Engineer: What surface does the binder cover on this regulatory protein from Actinomycetes?

The target sequence is MALLAGVPDDVRRGFAAQVLGPVLDHDVRSGTGLAETLATFLDESGSWSRTAARLHLHVNTVRYRIGRVEELTGRDLGSFSDRVDLYLALRSR

The starting binder is SAFEAFLALVELLAELPDAFLRQIRKDLEEAAGDGDEEAVEREFERRRRRTREELRQLTRRAFDYFALQ

A model of the two together, with the target as the first chain:
Amino acid sequence: MALLAGVPDDVRRGFAAQVLGPVLDHDVRSGTGLAETLATFLDESGSWSRTAARLHLHVNTVRYRIGRVEELTGRDLGSFSDRVDLYLALRSR
Amino acid sequence: SAFEAFLALVELLAELPDAFLRQIRKDLEEAAGDGDEEAVEREFERRRRRTREELRQLTRRAFDYFALQ
């Protein structure tokens, strides 16, 4: 990742842990794929239908999981700046 | 290098807002259905202005960070 090449590893991992830690912890405890769902959602530019299709899930399941991500991180995926932070956190882990 | 990281960030910031706003408009239109098109347009322009402001702030933060490296 050329964007992250100039950031020290401890800063990068600390950012990822601060932002995504609650999501990763939830996934470990529940076996739910919140992080995978978030990553796919961002890859599909926030398209509900394309995310659901890629994951072979119903759209309602994707909406539920993204809502859980927002609750666990305190971020709003309807906010451009929060979306960028989540992009960067995923790439920083 | 810090310069290469800065250039990659600039490229990302040039492309990502358009994709974000396209999906936002689609979501607003879906929520409104056959409703008030003027209300959808007003809300979209509000979101577009906010996104442009956030982009300017993010670009400034990135510039400040890489200028200190």

Analyst: Its two helices cover a largely nonpolar patch around the target's Leu3, Phe80 and Val84, reaching the loop at Gly46. Every structure and binding effect here is computed, not measured.

Engineer: In the first trial, do isoleucine in place of Leu9 and glutamine in place of Asp27, both in the binder's first helix, give firmer binding?

Analyst: No, predicted binding weakens. Leu9 rests on target Leu3, and Asp27 grazes target Trp48. The variant has no reliable pose, leaving the cause unclear.

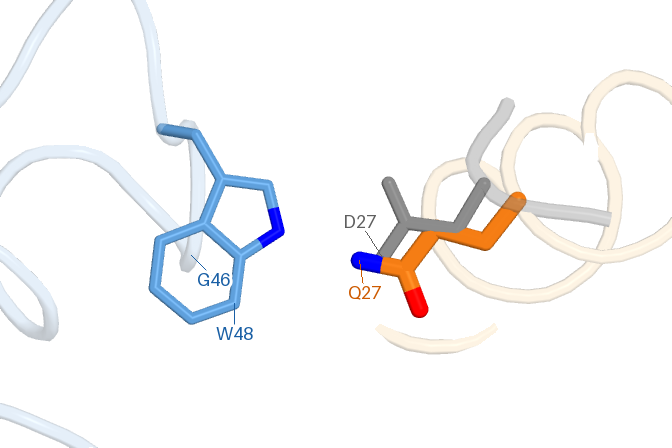
Glutamine in place of Asp27 near Gly46 and Trp48, with old side chains gray, new ones orange and target residues blue. The close-ups each come from a single predicted structure, whose polar contacts are dashed; the text follows the consensus of the predictions, so the two can differ.

Engineer: With phenylalanine in place of Leu16 and valine in place of Phe20, does the hold change?

Analyst: It loosens in the prediction, and the pose becomes uncertain. Both original residues touch target Phe80, and valine may be too small to cover Phe20's site.

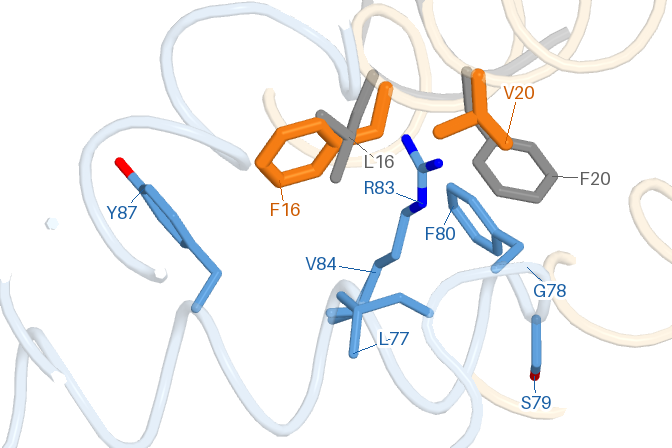
Phenylalanine at 16 and valine at 20, near target Phe80 and Arg83.

Engineer: Is binding preserved, improved or reduced with proline in place of Ala2, phenylalanine in place of Ala5, glutamine in place of Glu54 and histidine in place of Leu55?

Analyst: Predicted binding improves, making this the baseline. The pose shifts: Pro2 meets target Gly6, and Phe5 trades target Leu3 for a patch including Leu88. In the second helix, His55 keeps target Phe80, while Gln54 adds hydrogen bonds to target Ser79 and Ser81. An amide can donate as well as accept, which may help, but no replacement is isolated.

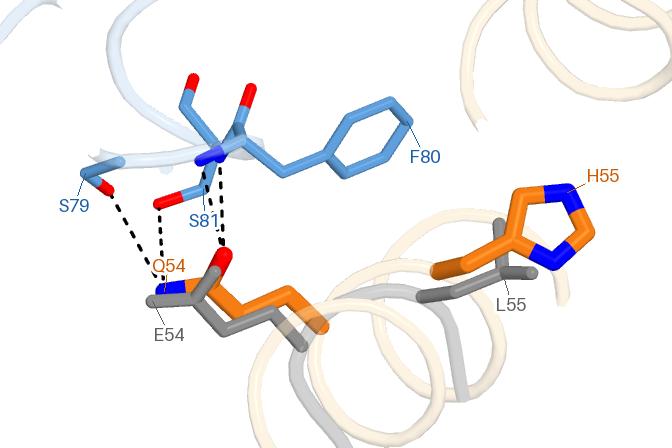
Glutamine at 54 and histidine at 55, beside target Ser79, Phe80 and Ser81.

Engineer: Do lysine in place of Pro17 and leucine in place of Arg61 bind the target more firmly?

Analyst: Yes, by prediction, and both carry forward. Lys17 keeps proline's contact with target Phe80, while position 61 loses a glancing touch. Binder Leu13 gains target Val84, though Phe5 sheds contacts. Removing proline may regularize the first helix.

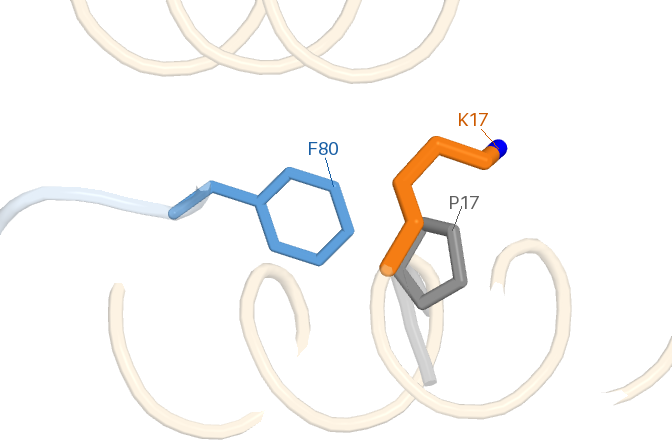
Lysine in place of Pro17, beside target Phe80.

Engineer: Does serine in place of Phe5 alter the hold?

Analyst: The modelled hold improves, so serine stays. The ring lay against target Gly6, whereas serine only brushes Leu3 and Gly6. Binder Leu12 gains target Leu3, suggesting that less bulk lets the helix settle.

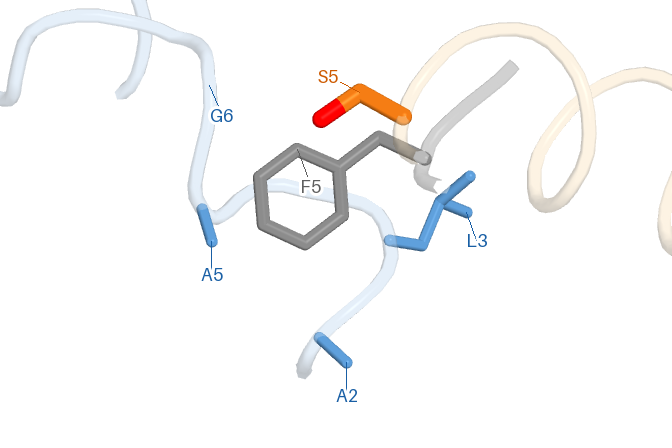
Serine in place of Phe5, near target Leu3 and Gly6.

Engineer: How does binding fare with tryptophan in place of Ala8, glutamine in place of Phe20, threonine in place of Arg47 and glutamate in place of Gln54?

Analyst: It falls sharply in the prediction, with no dependable pose. Ala8 only skims the target, but the others put at risk Phe20's packing, Arg47's hydrogen bond to target Gly78 and Gln54's network.

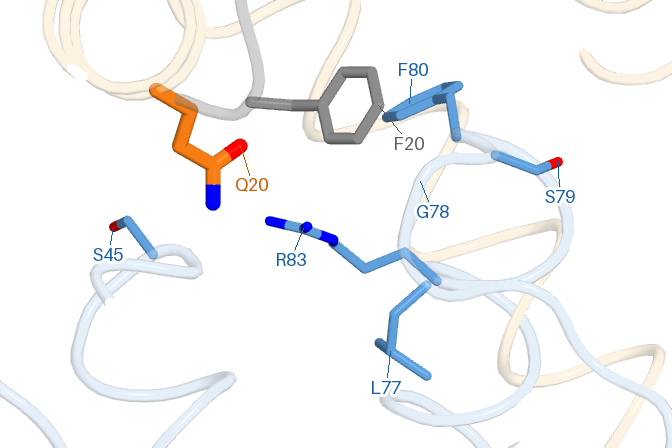
Glutamine in place of Phe20, overlaid on the earlier pose near target Phe80 and Arg83.

Engineer: Does glutamate in place of Tyr65, late in the second helix, bind more firmly than the baseline?

Analyst: No, less firmly, as modelled. Tyrosine lies on target Val7, while glutamate finds no lasting partner. A charge probably suits that nonpolar spot poorly.

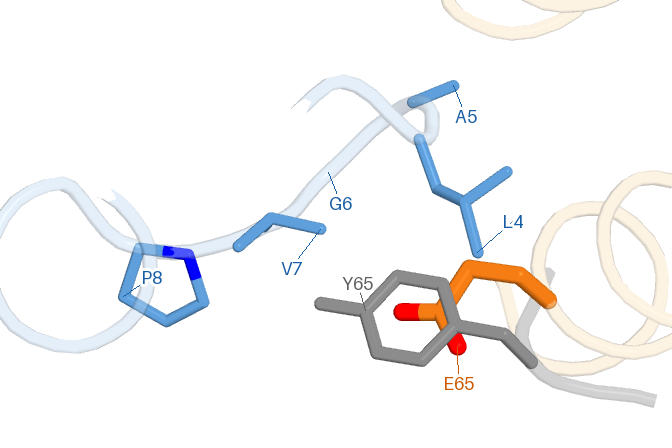
Glutamate in place of Tyr65, near target Val7 and Pro8.

Engineer: Do arginine in place of Thr51 and methionine in place of Tyr65 change the grip?

Analyst: The predicted grip is much weaker, and the pose unresolved. Arginine may crowd target Phe80, where threonine fits, and methionine removes the ring from target Val7.

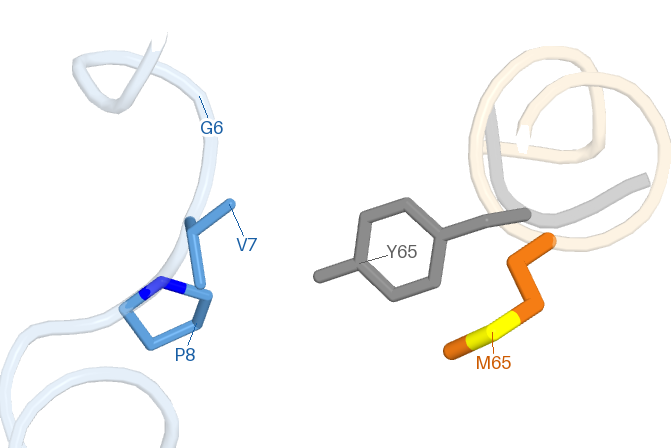
Methionine in place of Tyr65, overlaid on the earlier pose near target Val7.

Engineer: What happens to binding with arginine in place of Glu15?

Analyst: It is essentially preserved in the prediction, and the baseline stands. Neither side chain engages the target, which probably explains why reversing the charge matters little.

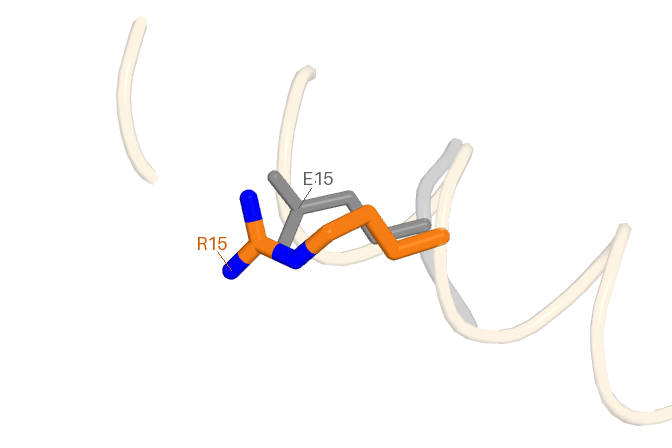
Arginine in place of Glu15, with no target residue close enough to draw.

Engineer: Is the target bound more firmly with asparagine in place of Gln54?

Analyst: No, far less firmly by prediction, with no trustworthy pose. Asparagine keeps the amide but is one carbon shorter, so it probably cannot reach target Ser79 and the Phe80 and Ser81 backbone as glutamine does.

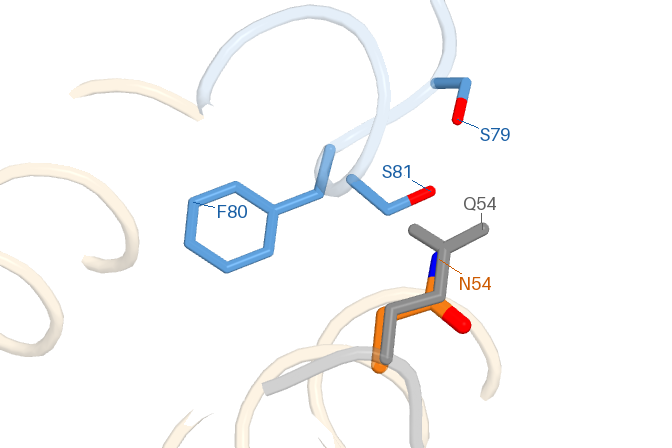
Asparagine in place of Gln54, near target Ser79, Phe80 and Ser81.

Engineer: Do alanine in place of Lys26, glycine in place of Asp34 and alanine in place of Leu68 affect the hold?

Analyst: The computed hold strengthens, and all are kept. Losing Lys26 plausibly relieves repulsion from target Arg50, though the other two replacements, away from the interface, may contribute. Binder Ser5 gains a hydrogen bond to target Gly6's backbone, and binder Phe66 meets target Val7.

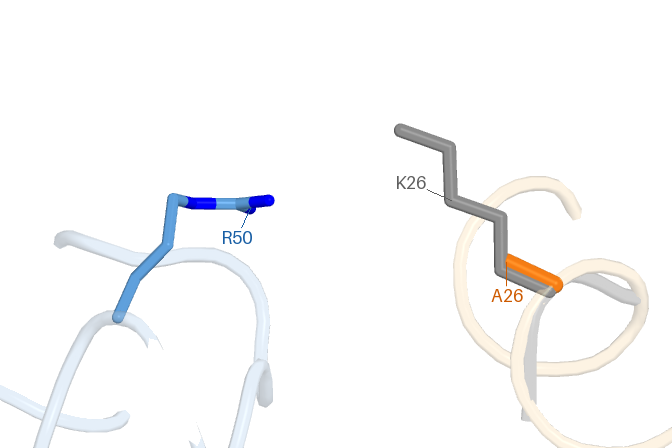
Alanine in place of Lys26, near target Arg50.

Engineer: Is binding improved or reduced by phenylalanine in place of Leu16 alone?

Analyst: Reduced, as modelled. The ring adds target Arg83 and Val84 to leucine's Phe80 and Tyr87, but binder Ala8 leaves target Leu3. Extra bulk may lever the helix away.

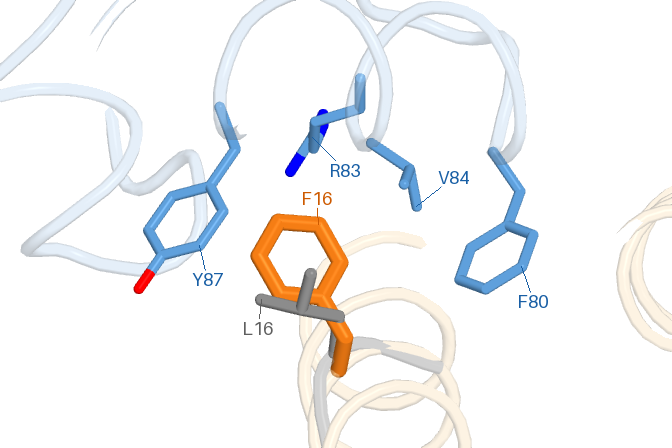
Phenylalanine in place of Leu16, among target Phe80, Arg83, Val84 and Tyr87.

Engineer: Does lysine in place of Ala8 bind more firmly?

Analyst: No, about as firmly in the prediction, so alanine remains. Lysine gives up target Leu3 and skims Ala2, suggesting a forgiving edge position.

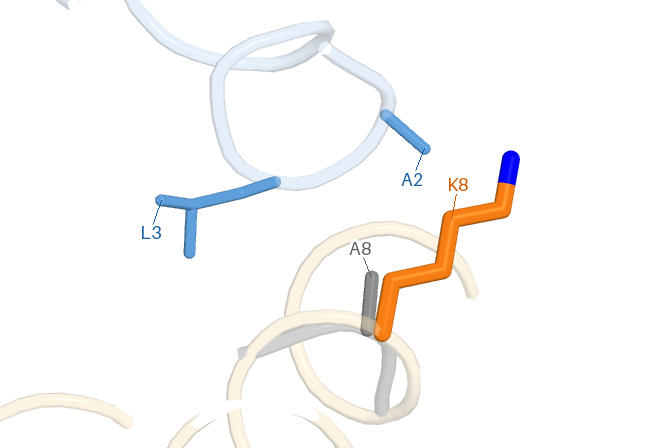
Lysine in place of Ala8, near target Ala2 and Leu3.

Engineer: With tryptophan in place of both Leu16 and Gln23, and serine in place of Arg50, is the hold different?

Analyst: It is predicted to be far weaker. Trp16 adds target Val84, Trp23 spreads from the Gly46 loop to target Phe41 and Trp48, and Ser50 makes no contact. Yet binder Ser5, Leu12 and Phe66 lose contacts, so the large rings may unseat the far end.

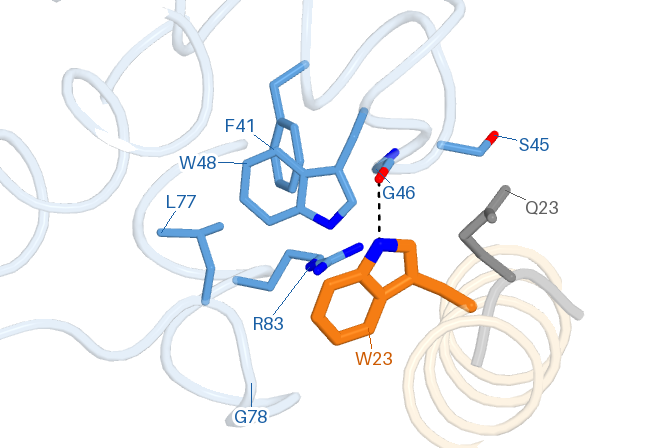
Tryptophan in place of Gln23, near target Phe41, Gly46 and Trp48.

Engineer: Where does binding go with methionine in place of Ala8, glutamate in place of Gln23 and leucine in place of Phe66?

Analyst: Down, by prediction. Glu23 forms a salt bridge with target Arg50, but Met8 trades target Leu3 for Ala2, Leu66 misses target Val7, and binder Ser5 loses its hydrogen bond. Those losses may outweigh the bridge.

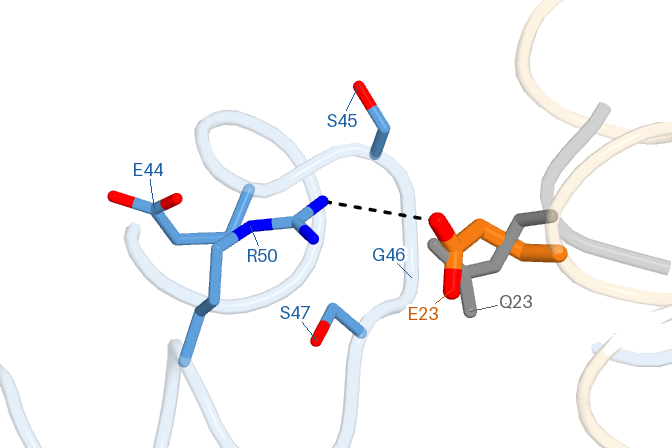
Glutamate in place of Gln23, near target Ser45, Ser47 and Arg50.

Engineer: Do leucine in place of Arg50 and isoleucine in place of both Tyr65 and Phe66 firm up binding?

Analyst: No, predicted binding drops steeply. None of the new side chains holds the target, and binder Ser5 and Ala8 lose contacts. Isoleucine seemingly lacks the rings' reach toward target Val7.

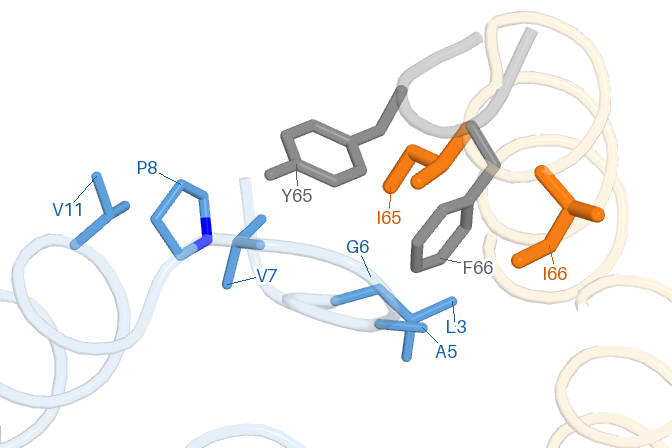
Isoleucine at 65 and 66, near target Val7, Pro8 and Val11.

Engineer: Do asparagine in place of Ser5, aspartate in place of Gln23 and asparagine in place of Asp27 shift the hold?

Analyst: The modelled hold weakens greatly. Asp23 pairs with target Arg83 and Asn27 still brushes target Trp48, but Asn5 lacks serine's hydrogen bond, and binder Ala8 and Phe66 lose their packing. Again, a salt bridge apparently cannot compensate.

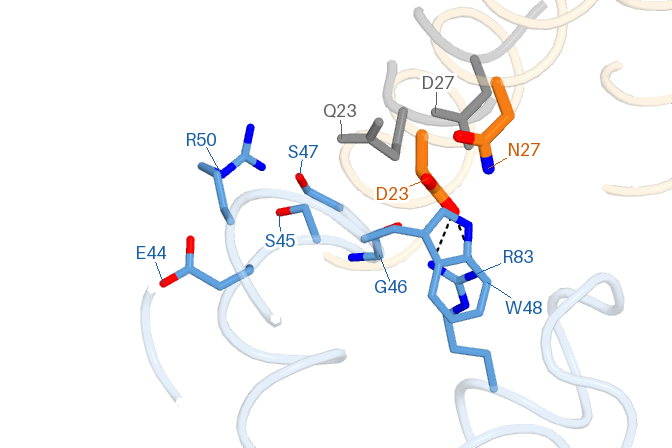
Aspartate at 23 and asparagine at 27, near target Gly46, Trp48 and Arg83.

Engineer: How does binding respond to proline in place of Asp18, glutamate in place of Arg52 and phenylalanine in place of Tyr65?

Analyst: It improves in the prediction, giving a new baseline. Positions 18 and 52 stay off the target, while Phe65 settles onto target Val7 and Val11, which tyrosine only grazed. Dropping the hydroxyl may suit those valines, though the replacements share the credit.

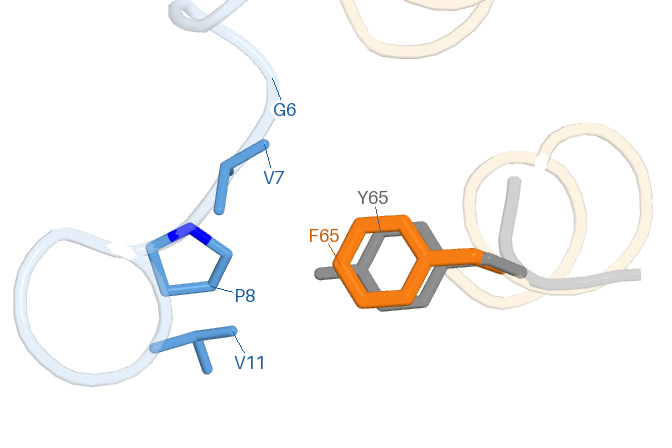
Phenylalanine in place of Tyr65, beside target Val7 and Val11.

Engineer: Do lysine in place of Leu12 and arginine in place of Phe20 give firmer binding?

Analyst: No, predicted binding is far weaker, without a credible pose. Charges replace nonpolar groups against target Tyr87 and Phe80, and Arg20 could also repel target Arg83.

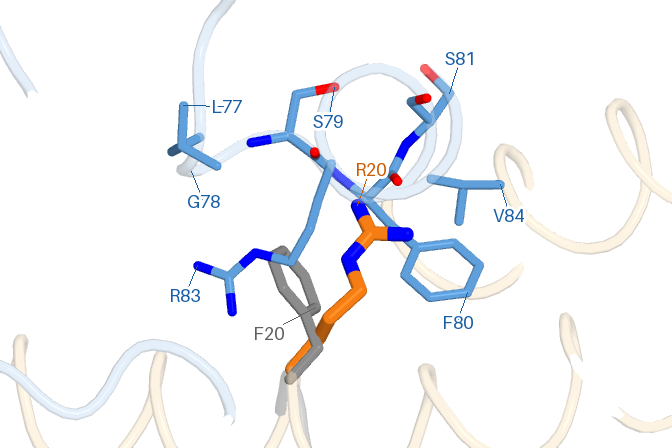
Arginine in place of Phe20, overlaid on the earlier pose near target Phe80 and Arg83.

Engineer: Which design is best overall?

Analyst: The baseline that gained Pro18, Glu52 and Phe65, predicted to bind far better than the start.

Its sequence is SPFESFLALVELLAELKPAFLRQIRADLEEAAGGGDEEAVEREFERRRRRTEEQHRQLTRLAFDFFAAQ

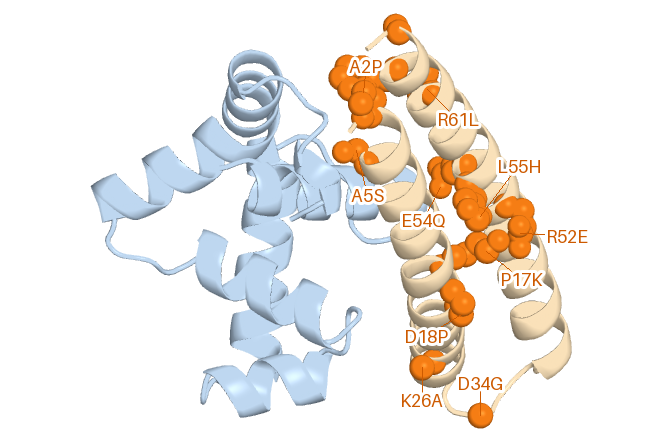
The final complex, with the target pale blue, the binder pale orange and changed side chains as orange spheres.

Engineer: What does this target want from a binder?

Analyst: The predictions favor nonpolar cover around target Phe80, Val84 and Tyr87, from binder Phe20 and leucines 12, 13, 16 and 58, with Gln54 hydrogen bonding alongside. Near the target's amino terminus, they favor a small Ser5 bonding to backbone, Leu9 on target Leu3, and rings at 65 and 66 on target Val7. They disfavor shortening Gln54, enlarging Leu16 or putting glutamate at 65. On evidence from combined replacements only, they also argue against losing Phe20, placing positive charge near target Arg50, or gaining salt bridges at the expense of packing.